Interviewer: We start with an antibody Fv against an SRPBCC domain-containing protein from Carboxylicivirga.

The target: MKVEAIITQQIFNCSSARIWEAITKVDEMRQWFFNNIPDFKAEPGFETQFMVDAGERQFMHLWRIIEVEKLKLIKYHWSYEDYTGVGFVTFKIEEKETYTTLIVISEGMGSFEPKVPEFSRESCQGGWNYFIKEQLKSYLATS

The starting design: VH: QITLKESGPTLVKPTQTLTLTCTVSGFSLTSFNVHWIRQPPGKALEWLGVISSDDTKRYNAAFMSRLTITKDNSKNQVVLTMNNMDPVDTATYYCARQAWASVVLDYWGQGTLVTVSS VL: DIQMTQSPSSLSASVGDRVTITCKASQDINNKLAWYQQKPGKAPKLLIYDASHRQTGVPDRFSGSGYGTDFTFTISSLQPEDIATYFCQQYYSYPYTFGQGTKLEIK

How does the Fv sit?

Designer: All structures and binding effects here are computed predictions, not measurements. HC and LC mark the antibody's heavy and light chains, each numbered sequentially.

HC W100 lies against the target's helical residues S123, G127, Y130 and F131, with HC F32 and A99 also meeting Y130. HC R97 forms a salt bridge with target E134, which has the like-charged HC D106 nearby. In the target's loops, E56 pairs with HC R58, and N35 meets LC D50 and H53. This design is our template until a candidate improves on it.

Interviewer: What does HC D54L+Y107E do?

Designer: It gives a predicted loss. Leucine rests on target P117 as aspartate does, while HC 107 loses its light contact with target E134. Another acid near that glutamate is plausibly unwelcome, though either mutation could be responsible.

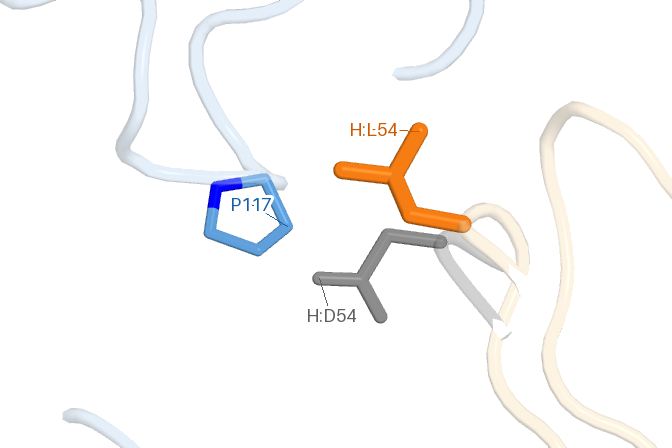
HC D54L beside target P117, with the old side chain gray, the new one orange and the target blue. Each close-up shows one of several predicted models, with close polar atoms joined by dashes; a bond that most other predictions lack is treated as absent in the text.

Interviewer: And HC A99M + LC H53L?

Designer: A large predicted loss. In the template, the alanine meets target Y130 and the histidine meets target N35, but this candidate cannot be placed reliably. Methionine may be too bulky for the alanine's space.

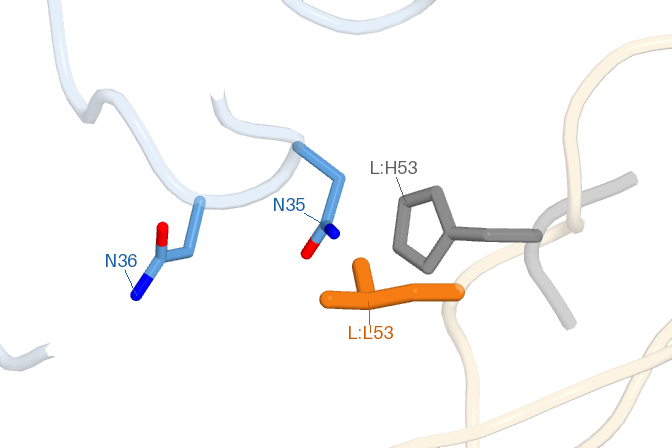
LC H53L with target N35 and N36.

Interviewer: How about HC Q98E + LC Y94L?

Designer: The predicted loss is again large. The original residues only graze target A54 and E56, respectively, and the candidate has no dependable pose, so the contacts leave this unexplained.

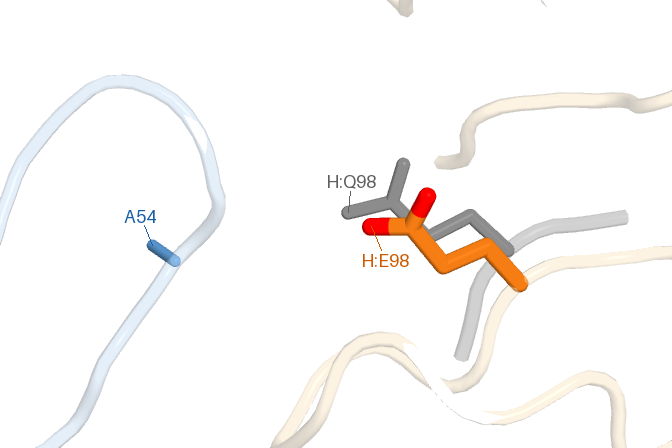
HC Q98E next to target A54.

Interviewer: What comes of HC R58K+S102R?

Designer: Predicted binding is about level, so the template stays. Lysine gives up the salt bridge to target E56. Arginine at HC 102, replacing a serine that brushes target D53, hydrogen-bonds to target Y130 and the F33 backbone. The effects may cancel.

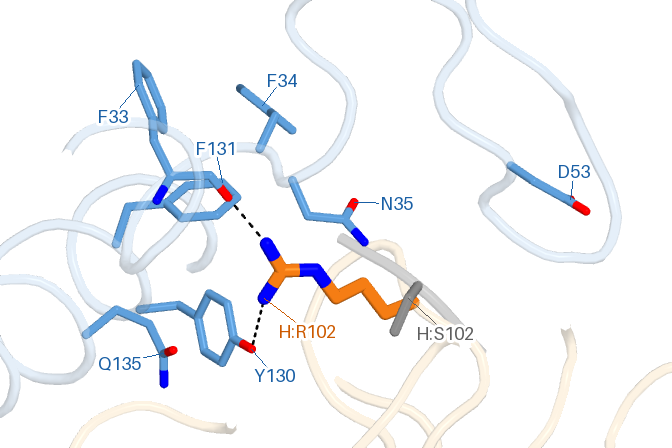
HC S102R among target residues including F33, D53 and Y130.

Interviewer: And HC V103T + LC S93N?

Designer: That brings a large predicted loss. The valine skims target D53, A54 and G55, the serine has no lasting contact, and the candidate's placement is uncertain. Threonine adds polarity where a nonpolar group may support the antibody loop, but that is conjecture.

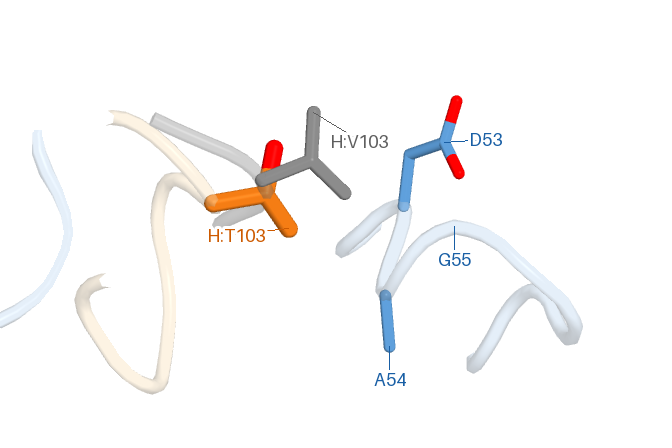
HC V103T beside target D53, A54 and G55.

Interviewer: What about HC S31A + LC H53F?

Designer: A predicted gain, making this the template. HC 31 trades a hydrogen bond to the target's E122 backbone for light contact with E122, S123 and G126. Phenylalanine keeps histidine's contact with target N35, and LC T56 gains a hydrogen bond to target S138. Less polar surfaces may suit these spots, though neither mutation is isolated.

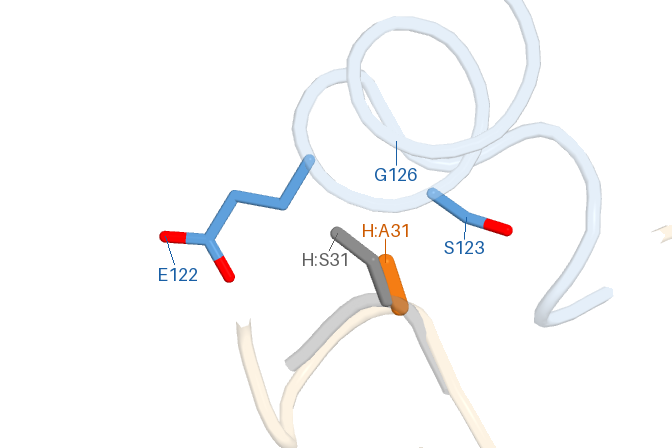
HC S31A with target E122, S123 and G126.

Interviewer: How does HC W100Q + LC R54K fare?

Designer: It suffers a large predicted loss, with no trustworthy pose. The tryptophan spans target S123, G127, Y130 and F131, whereas the arginine merely brushes target Q31. Losing the broad ring is the likelier cause, since a helical glycine leaves a hollow that glutamine would fill poorly.

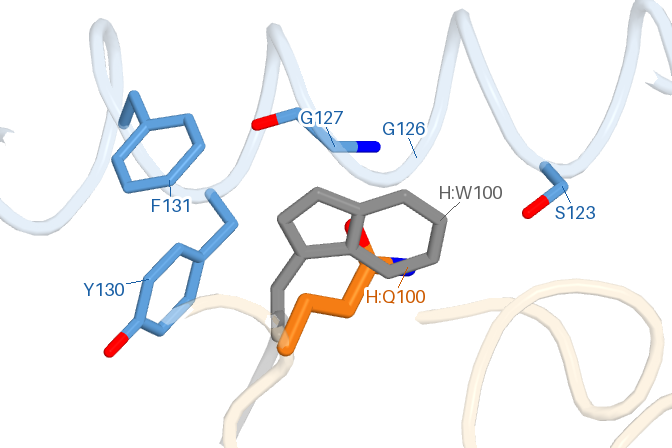
HC W100Q, laid onto the template's pose, with target S123, G126, G127, Y130 and F131.

Interviewer: And HC N33A+S53L?

Designer: This pair yields a predicted gain and is carried forward. HC 33 has no steady target contact either way, but leucine reaches target P117, which serine does not, and HC T56 settles against target E56. Covering proline's nonpolar ring is a plausible reason, although the alanine could help indirectly.

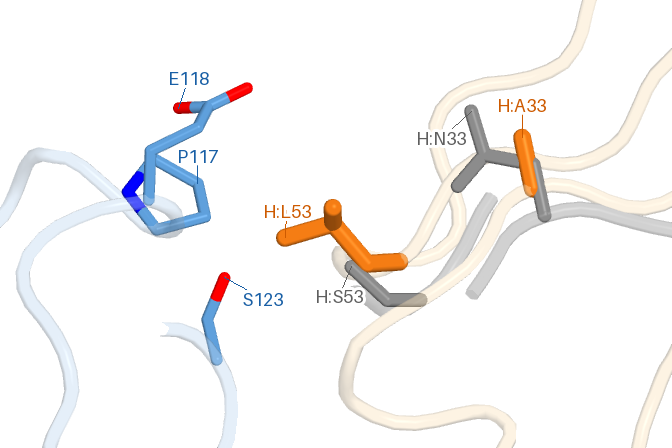
HC N33A+S53L with target P117, E118 and S123.

Interviewer: What happens with HC D54E + LC Y49L?

Designer: The prediction hardly moves, and neither is kept. Both acids bridge to target R57 and touch P117, so length seems unimportant there. Leucine retains tyrosine's faint contact with target N35, dropping equally faint ones with R30 and Q31.

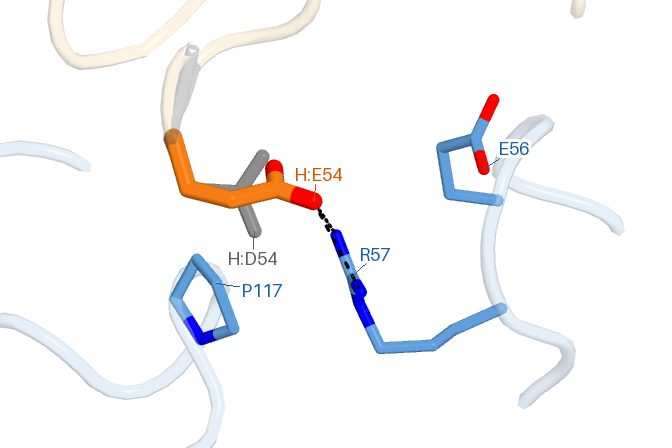
HC D54E near target E56, R57 and P117.

Interviewer: And HC T56K+A101D?

Designer: The result is a predicted loss. Threonine's contact with target E56 gives way to a lysine near the like-charged target R57. Aspartate presses closer than alanine to target F34 and F131 and hydrogen-bonds to Y130. Repulsion, or burying a charge among aromatic rings, could outweigh that bond.

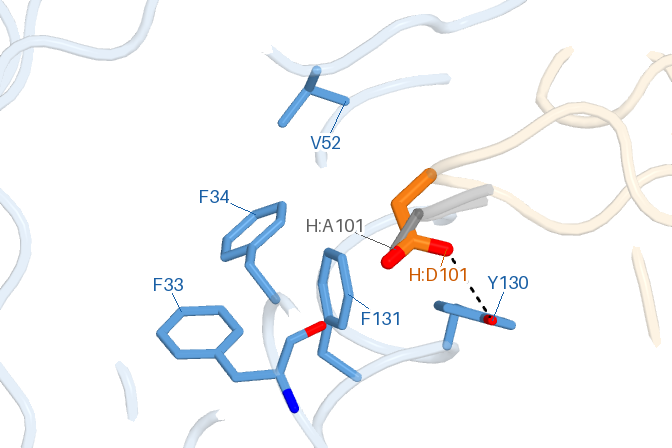
HC A101D among target F33, F34, V52, Y130 and F131.

Interviewer: What of HC T30H+L53Y?

Designer: A large predicted loss, which the contacts do not explain. Histidine meets target E122 more fully than threonine, and tyrosine keeps target P117 while adding hydrogen bonds to E118 and the A54 backbone. Extra contacts need not make a better design.

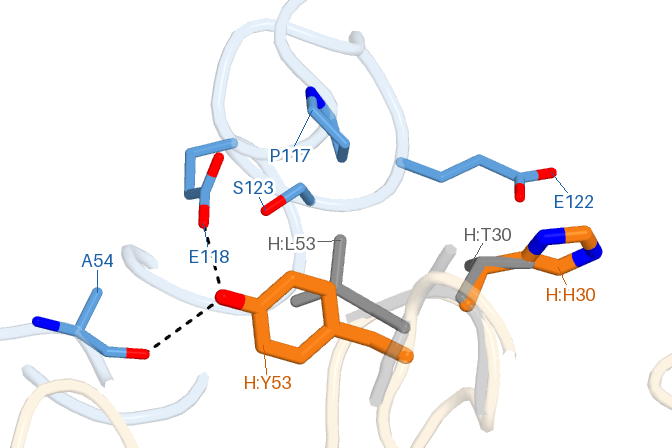
HC T30H+L53Y with target A54, P117, E118, E122 and S123.

Interviewer: How does HC T30A+T56S compare?

Designer: It is a predicted draw, leaving the template in place. Alanine sits more closely against target E122 than threonine does, while serine loosens the contact with target E56.

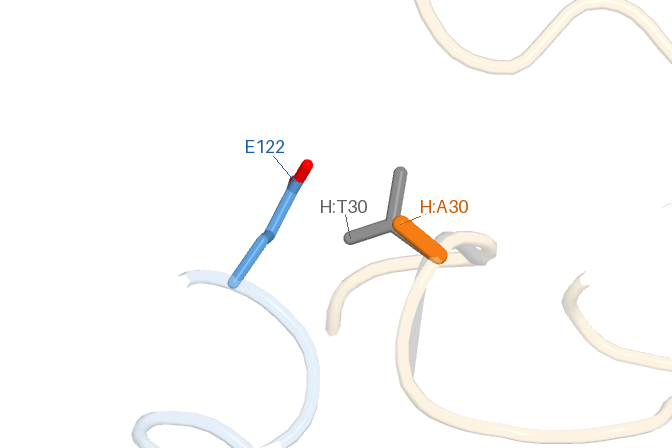
HC T30A beside target E122.

Interviewer: And HC F32H+A101G?

Designer: Essentially no predicted change, so neither is adopted. Histidine preserves a ring against target Y130, which may be enough. HC 101 remains in glancing contact, shifting from target F34, V52 and F131 to V52, D53 and A54.

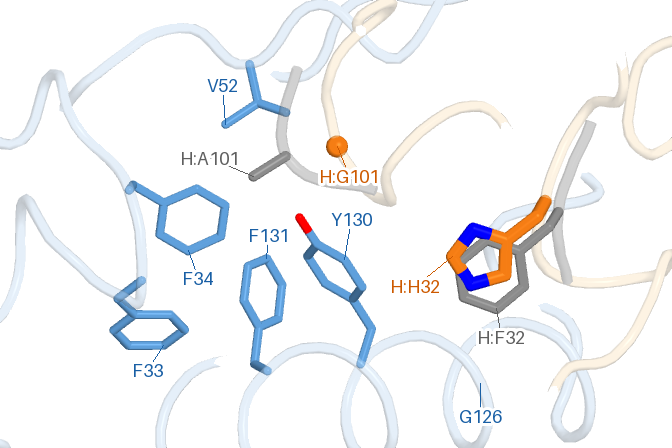
HC F32H+A101G with target residues including F34, V52, Y130 and F131.

Interviewer: What does HC T30A+Y107R give?

Designer: A predicted gain, and a new template. Arginine turns tyrosine's marginal contact with target E134 into a salt bridge. Alanine again nestles against target E122, which now hydrogen-bonds to HC S28, and LC Q55 bonds to target Q135. Since HC T30A+T56S is neutral and the candidate with HC Y107E loses, the positive charge is the likelier contributor, though no candidate isolates it.

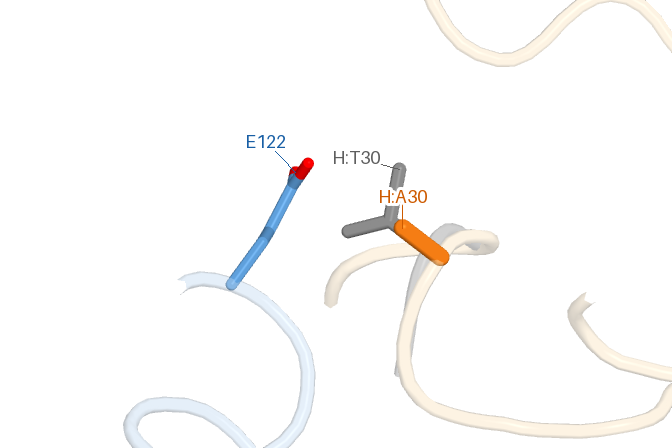
HC T30A with target E122.

Interviewer: And HC F32N + LC Y94R?

Designer: This one shows a predicted loss. Arginine converts a slight contact with target E56 into a salt bridge, but asparagine loses phenylalanine's contacts with target G126 and Y130, and HC A31 eases off target S123. The ring probably matters more than the added charge pair.

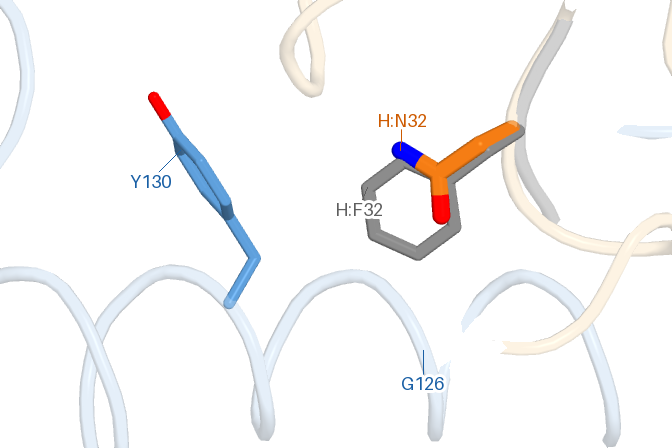
HC F32N with target G126 and Y130.

Interviewer: What about HC L53P+D54S?

Designer: The predicted loss is large. Proline gives up leucine's contacts with target P117 and E118, while serine still touches P117 but loses the bridge to target R57. The bridge from HC R58 to target E56 also disappears, although HC T56 gains a hydrogen bond there. Proline may additionally distort the antibody loop.

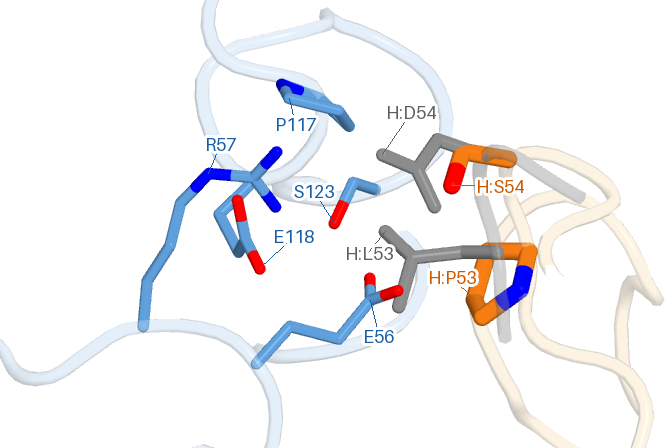
HC L53P+D54S with target E56, R57, P117, E118 and S123.

Interviewer: Which design is best overall?

Designer: The one carrying HC T30A+S31A+N33A+S53L+Y107R and LC H53F, a large predicted gain over the start, with a confidently modelled interface.

Its sequence: VH: QITLKESGPTLVKPTQTLTLTCTVSGFSLAAFAVHWIRQPPGKALEWLGVISLDDTKRYNAAFMSRLTITKDNSKNQVVLTMNNMDPVDTATYYCARQAWASVVLDRWGQGTLVTVSS VL: DIQMTQSPSSLSASVGDRVTITCKASQDINNKLAWYQQKPGKAPKLLIYDASFRQTGVPDRFSGSGYGTDFTFTISSLQPEDIATYFCQQYYSYPYTFGQGTKLEIK

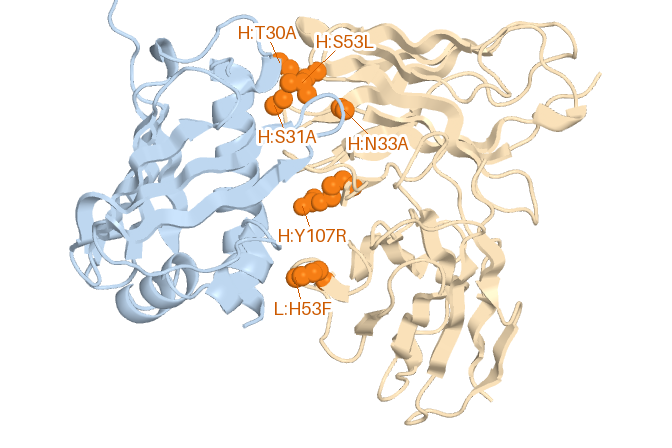
The whole final complex, target pale blue and binder pale orange, with side chains that differ from the start as orange spheres.

Interviewer: What does this target want from a binder?

Designer: The predictions favor rings and small nonpolar residues along the target's E122 to F131 stretch: tryptophan at HC 100, an aromatic at HC 32, and alanines at HC 30, 31 and 99. Nearby, leucine at HC 53 covers target P117.

Around that core they favor complementary charges, with arginines at HC 97 and 107 for target E134, an acid at HC 54 for target R57, and HC R58 for target E56. LC Y49, D50 and F53 surround target N35, while the polar LC Q55 and T56 hydrogen-bond at target Q135 and S138.

Because the mutations come in pairs, the warnings are tentative. The predictions disfavor removing the rings at HC 32 and 100, placing acids at HC 98, 101 or 107, and setting lysine near target R57. They also go against candidates with extra bulk at HC 99, a polar residue at HC 103, no acid at HC 54, or tyrosine or proline at HC 53.